We start with a nanobody of 122 residues, seated against the strands and adjoining loops of a small nuclear ribonucleoprotein from Thermoproteaceae. Every structure and outcome here is a computed prediction, and none has been measured at the bench.

Here is the target: MSNKAQQLKLPSPLKVLSKMVNKVVVARLKGDVVVRGILSIYDSCMNLVLDEAEELDKNGATKMKYGRILIRGSQIIYISSEEAAA

And the starting design: EVQLVESGGRLVRTGGSLRLSCAASGFTEDIFLMGWFRQAPGKEREVVAAIFIDTGTTWHADSVKGRFTISRDNAKNTVYLQMNSLKPEDTAVYYCAADDDGITYGREPDYWGQGTQVTVSS

Structure prediction before any mutation:
Amino acid sequence: MSNKAQQLKLPSPLKVLSKMVNKVVVARLKGDVVVRGILSIYDSCMNLVLDEAEELDKNGATKMKYGRILIRGSQIIYISSEEAAA
Amino acid sequence: EVQLVESGGRLVRTGGSLRLSCAASGFTEDIFLMGWFRQAPGKEREVVAAIFIDTGTTWHADSVKGRFTISRDNAKNTVYLQMNSLKPEDTAVYYCAADDDGITYGREPDYWGQGTQVTVSS
């Protein structure tokens, strides 16, 4: 079996991001920062633009409201959709 | 010394066009983000357009999408805002802004220009 199937079984981050555009996402950033907002733009370096963005505390409650923020891709630990798949 | 110098703001008629320029100098690290903000009298400052310097990816506020275009000239560390189909509601002081250390999540940009007045008359 070629290594491409073994090494790349996870969806690419960009393919996952493409399905999250215009949806509420939660991004965990370096420095123990968690941000929730509506994903409006992403790019090949995972730079993001979030609308209506809020920083969350450890309990998921709003710590600070940002409005629109732009996030450098190198700051992102992970990102996920807030919507449950079902 | 870090400096952002805007130019190009003036009075124009509704439907007119205007190009703003912002020259950046004095940065000792890579600039990751540059953008344009505006502040109308009595309103909060809002981001109008931004560009990620590493990828050239641009973002435009919905109120200006299709009318304004941000672009860059990396050889000169200059960004532009081409403003077409101007409306009276676009009247504001326009500010250039930049971040040079990659902290872009919800904070005001680290560096600001002095602002340039754009006035759109009926």

Numbering runs sequentially along each chain, with no antibody scheme. In the binder's CDR1, Phe32 lies against target Arg72 and Leu33 against target Leu70. In CDR2, Phe52 covers target Asn47, Val49 and Leu70, while Trp59 meets target Ile41, Val49 and Arg68. Between them, Asp54 hydrogen-bonds to target Asn47, and Thr55 and Thr57 to target Asp43. In CDR3, Thr104 pairs backbones with target Leu70, Tyr105 rests on target Leu29 and Val33, and Arg107 leans on target Tyr66 while forming a salt bridge with target Glu55. This is our working design.

The first variant has arginine in place of Thr57 and glutamine in place of Asp101, and predicted binding falls sharply. Thr57 was hydrogen-bonded to target Asp43, whereas Asp101 had no lasting contact. Arginine might seem a natural partner for aspartate, but this variant cannot be placed reliably on the target. The long side chain may not fit, though we cannot separate the two edits.

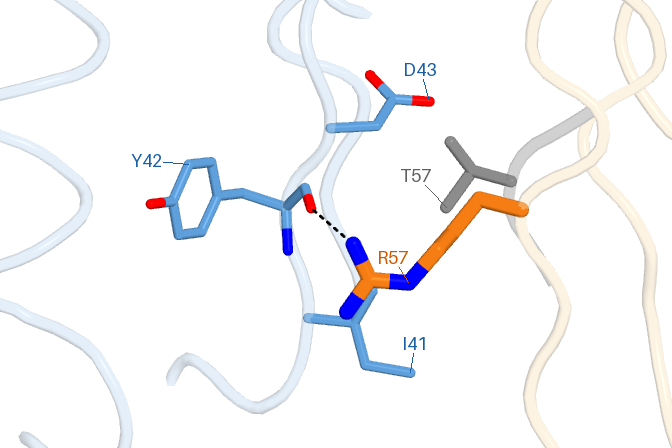
Arginine in place of Thr57 beside target Ile41, Tyr42 and Asp43, with the old side chain gray, the new one orange and the target's residues blue. The close-ups each come from a single predicted structure, whose polar contacts are dashed; the text follows the consensus of the predictions, so the two can differ.

Next comes asparagine in place of Thr57, alone. Against the working design, it loses heavily on predicted affinity, and again no dependable arrangement emerges. Asparagine can donate hydrogen bonds too, so the contact with target Asp43 probably depends on threonine's shape and the exact reach of its hydroxyl.

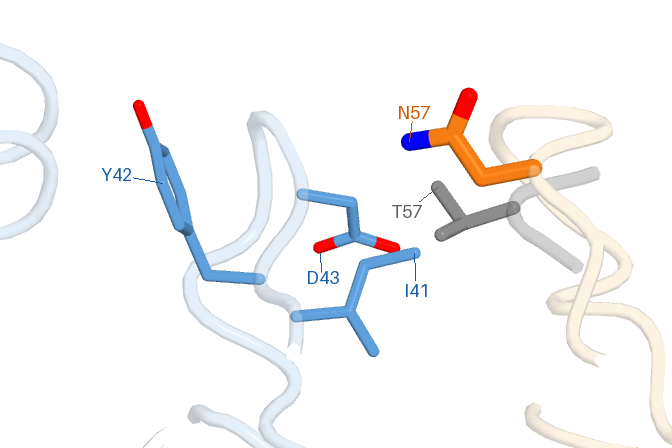
Asparagine in place of Thr57, with target Ile41, Tyr42 and Asp43.

Putting arginine in place of Asp100 and leucine in place of Gly106 should make binding tighter. Position 100 has no stable contact before or after. Gly106 only grazed target Tyr66 and Ile69, but leucine settles against target Leu70, while binder Arg107 stops leaning on target Tyr66. The new hydrophobic contact is a plausible cause, although the charge reversal could contribute. Both edits enter the working design.

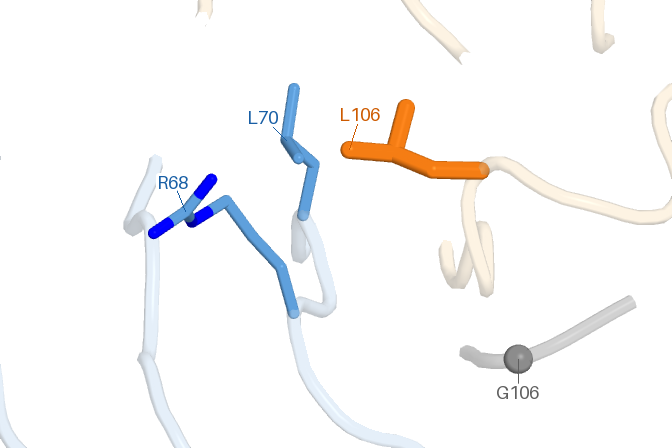
Leucine in place of Gly106 near target Arg68 and Leu70, with the old binder laid onto the new pose.

Relative to that design, valine in place of Thr104 is predicted to disfavor complex formation. Valine contacts target Ile69, but the backbone hydrogen bond with target Leu70 passes to binder Tyr105, and binder Gly102 loses its backbone bond with target Arg72. Valine is nearly threonine's size, so the hydroxyl may help hold the loop in register with the target strand. We keep threonine.

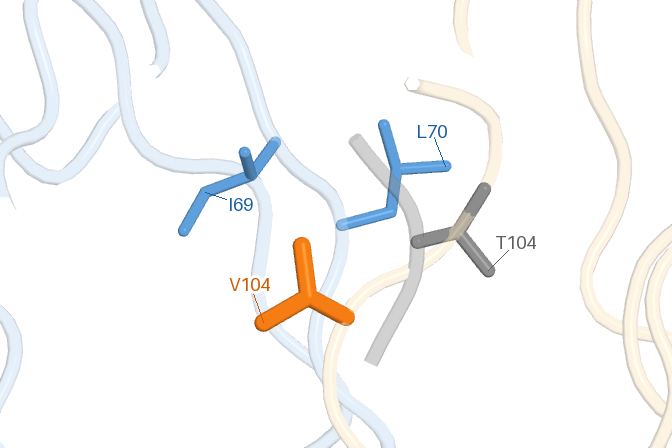
Valine in place of Thr104, with target Ile69 and Leu70.

For lysine in place of Tyr105, computed affinity shows no real departure from the working design. In that design the tyrosine now lies against target Tyr66 and Ile69, and lysine retains only Tyr66. An aromatic ring therefore seems dispensable here, but the edit is not carried forward.

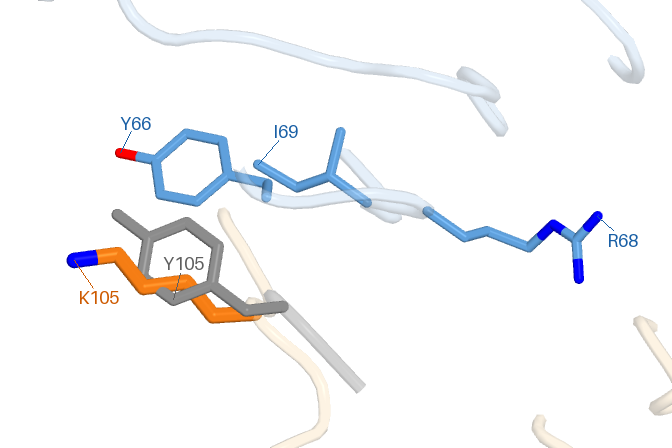
Lysine in place of Tyr105, with target Tyr66, Arg68 and Ile69.

With threonine in place of Tyr105, predicted binding rises. Like lysine, it keeps target Tyr66 and gives up Ile69, so the contacts do not explain the difference. Perhaps a short, beta-branched residue favors an extended backbone beside the target strand. Thr105 joins the working design.

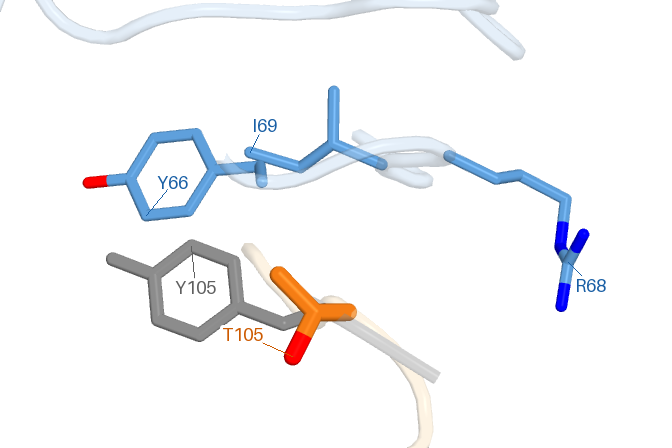
Threonine in place of Tyr105, with target Tyr66, Arg68 and Ile69.

The variant with aspartate in place of Arg107 roughly ties with the working design on modelled affinity. Arginine was hydrogen-bonded to the backbone of target Tyr66, and aspartate finds no regular partner. Since both bond and positive charge can go, they probably contribute little overall. Arginine stays.

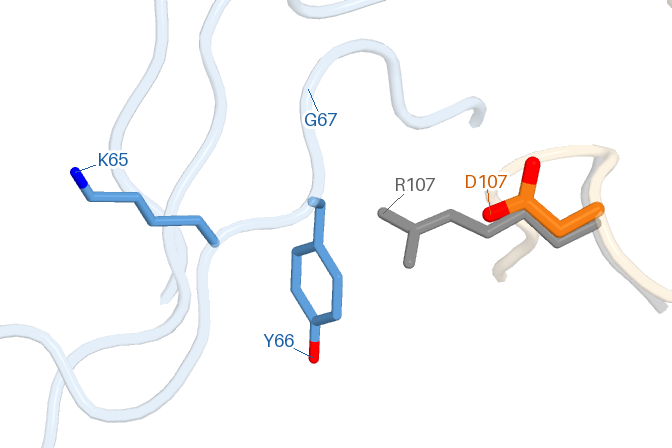
Aspartate in place of Arg107, with target Lys65, Tyr66 and Gly67.

Methionine in place of Thr104 is expected to make binding weaker. The backbone bond with target Leu70 disappears, and methionine only brushes target Ile69 and Leu70. Its binder neighbors let go too: Ile103 of target Ile69, Thr105 of target Tyr66, and Leu106 of target Leu70. As with valine, removing threonine seems to disturb how the loop sits.

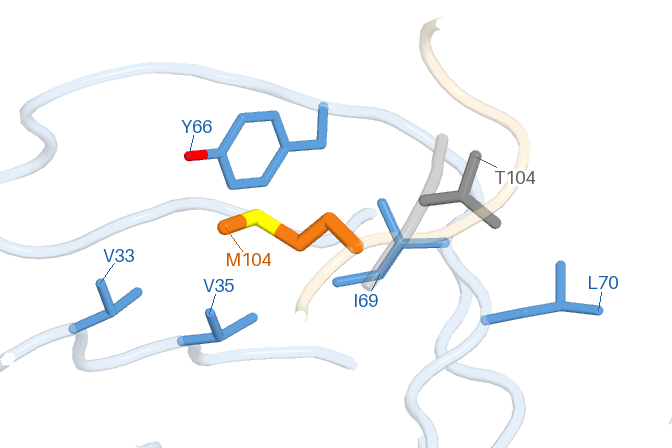
Methionine in place of Thr104, with target Val33, Val35, Tyr66, Ile69 and Leu70.

Now take tyrosine in place of Ala50 with isoleucine in place of Phe52. In the model, the pair strongly disfavors complex formation. Tyrosine reaches target Leu70, which alanine hardly met, but isoleucine keeps only target Asn47, giving up Val49 and Leu70. Binder Asp54 trades its hydrogen bond to target Asn47 for a salt bridge with target Arg72, and binder Phe32 gains target Leu70 and Ile71. These gains may not make up for the broad ring at 52, though either edit could be responsible.

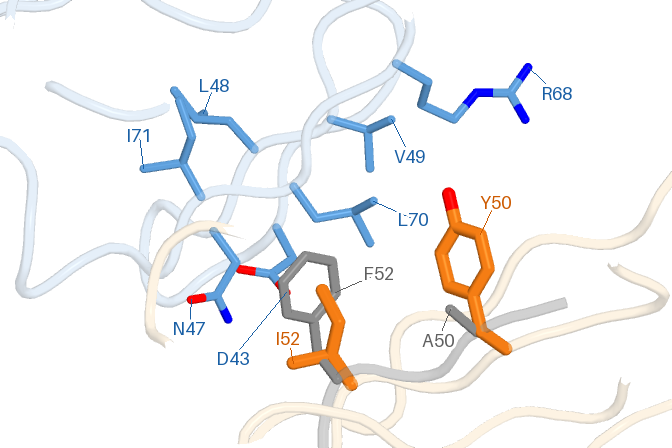
Isoleucine in place of Phe52 and tyrosine in place of Ala50, with target residues including Asn47, Val49 and Leu70.

For tyrosine in place of Thr105 with glutamate in place of Leu106, the prediction is a steep decline in affinity. The close contacts with target Tyr66 and Leu70 give way to glancing ones, tyrosine with target Arg68 and glutamate with target Lys65 and Tyr66. We have already seen tyrosine trail threonine, and a carboxylate is probably a poor substitute for leucine beside a hydrophobic side chain.

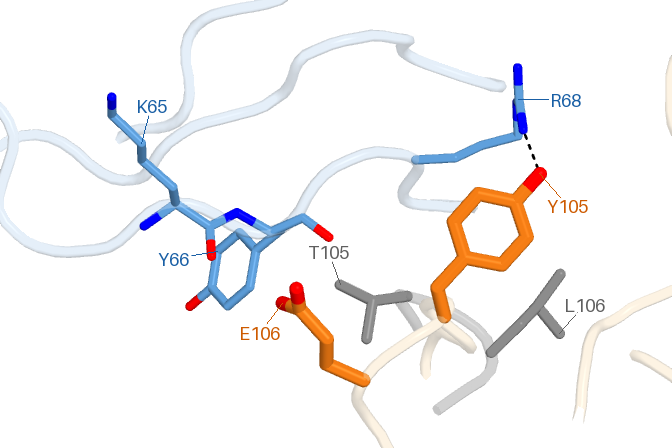
Tyrosine in place of Thr105 and glutamate in place of Leu106 near target Lys65, Tyr66 and Arg68, with the old binder laid onto the new pose.

With valine in place of both Thr57 and Thr104, predicted binding drops a long way. The threonines were bonded to target Asp43 and the backbone of target Leu70, respectively, and the new complex is too uncertain to read. Valine at 104 was already unfavorable alone, and at 57 it has no hydroxyl to offer the aspartate, so both may contribute.

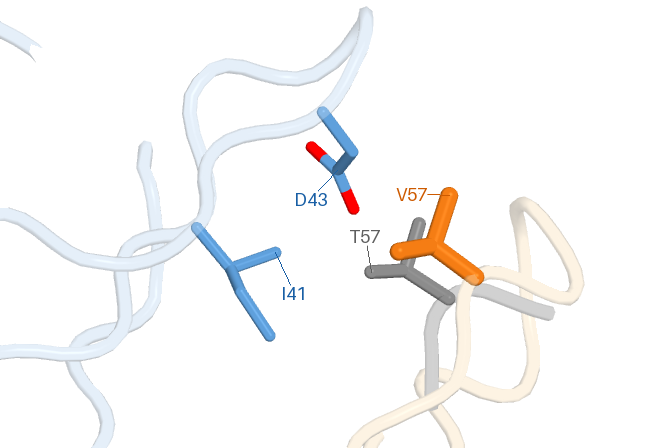
Valine in place of Thr57, with target Ile41 and Asp43.

The variant with proline in place of Asp30 and valine in place of Leu106 loses badly to the working design on computed affinity. Asp30 skimmed target Arg72, and proline makes no persistent contact. Valine still meets target Leu70 and adds Arg68, while binder Ile103 leaves target Ile69. Proline may distort CDR1, or the shorter valine may shift CDR3; the contacts do not settle it.

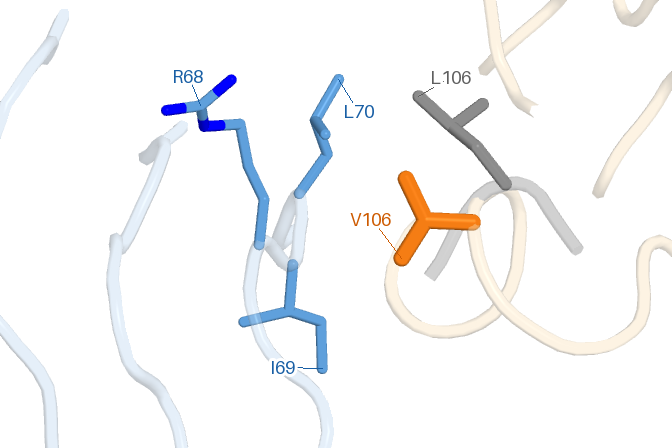
Valine in place of Leu106, with target Arg68, Ile69 and Leu70.

Valine in place of Thr104 now returns alone, this time beside Thr105, and is expected to make binding much weaker. Valine lies against target Tyr66 and Ile69, but the backbone bonds from binder positions 104 and 102 to target Leu70 and Arg72 are lost again. Binder Thr105 bonds to that Leu70 backbone instead, and binder Phe52 loses target Val49. Extra hydrophobic contact apparently cannot replace the original pairing.

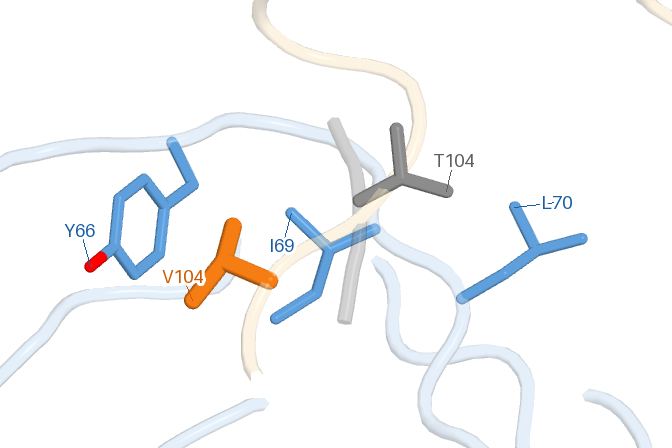
Valine in place of Thr104, with target Tyr66, Ile69 and Leu70.

Relative to the working design, leucine in place of Asp54 is predicted to disfavor the complex greatly. Asp54 sits near target Asp43, so removing its charge might have relieved repulsion. But it also hydrogen-bonds to target Asn47, which leucine's side chain cannot do, and the variant has no trustworthy placement. This site seems to need a small polar residue more than relief from like charges.

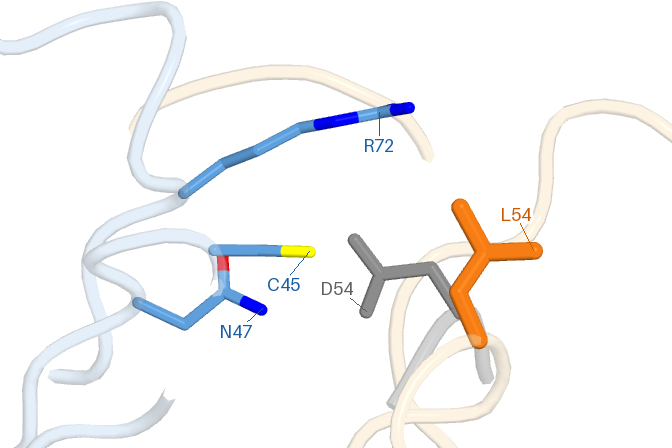
Leucine in place of Asp54, with target Cys45, Asn47 and Arg72.

For leucine in place of Asp54 with glutamate in place of Thr105, modelled affinity shows a large decline. The old residues engaged target Asn47 and Tyr66, respectively, and we cannot say where the new ones lie. Since leucine alone was enough for a large loss, we learn little about the glutamate.

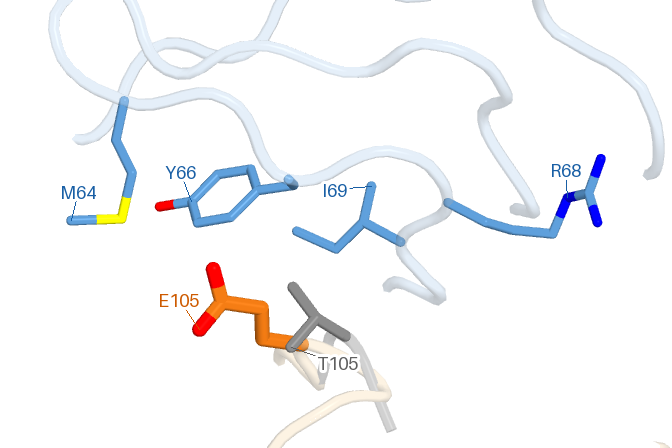
Glutamate in place of Thr105, with target Met64, Tyr66, Arg68 and Ile69.

With valine in place of the binder's Leu33, predicted binding rises. Valine keeps the contact with target Leu70, and neighboring binder Phe32 now reaches target Leu70 and Ile71. The shorter side chain probably lets that ring settle closer. This edit is carried forward.

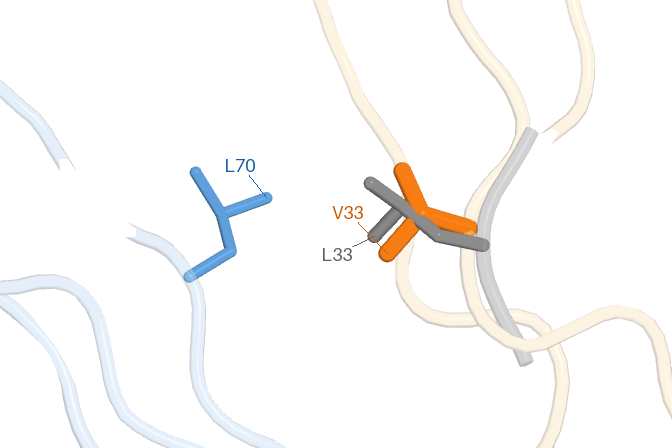
Valine in place of Leu33, with target Leu70.

That gives us the best design of the series, predicted to bind far better than the start. It carries valine in place of Leu33, arginine in place of Asp100, threonine in place of Tyr105 and leucine in place of Gly106, and its interface is modelled with confidence.

Here is its sequence: EVQLVESGGRLVRTGGSLRLSCAASGFTEDIFVMGWFRQAPGKEREVVAAIFIDTGTTWHADSVKGRFTISRDNAKNTVYLQMNSLKPEDTAVYYCAADRDGITTLREPDYWGQGTQVTVSS

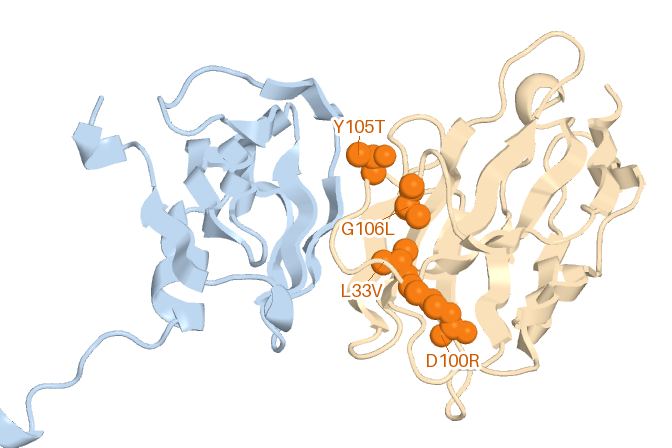
The whole final complex, with the target pale blue, the binder pale orange and the side chains that differ from the start as orange spheres.

So what does this target want? The predictions favor hydrophobic cover around target Leu70, supplied by the binder's aromatic Phe32 and Phe52, a compact Val33, and Leu106, whose benefit was never separated from that of Arg100. Around target Asp43 and Asn47 they favor short polar side chains, the hydroxyls of binder Thr55 and Thr57 and the carboxylate of Asp54, despite the nearby like charge. In CDR3 they favor backbone pairing of Gly102 and Thr104 with target Arg72 and Leu70, and threonine at 105 against target Tyr66, while binder position 107 appears tolerant.

They argue against purely hydrophobic replacements at binder positions 54 and 104, and against giving up threonine at 57, even for another polar residue. Less certainly, because those edits came in pairs, they argue against removing the ring at 52 or shortening or charging position 106. Above all, they favor adding hydrophobic contact where it leaves the CDR2 hydrogen bonds and the CDR3 backbone pairing intact.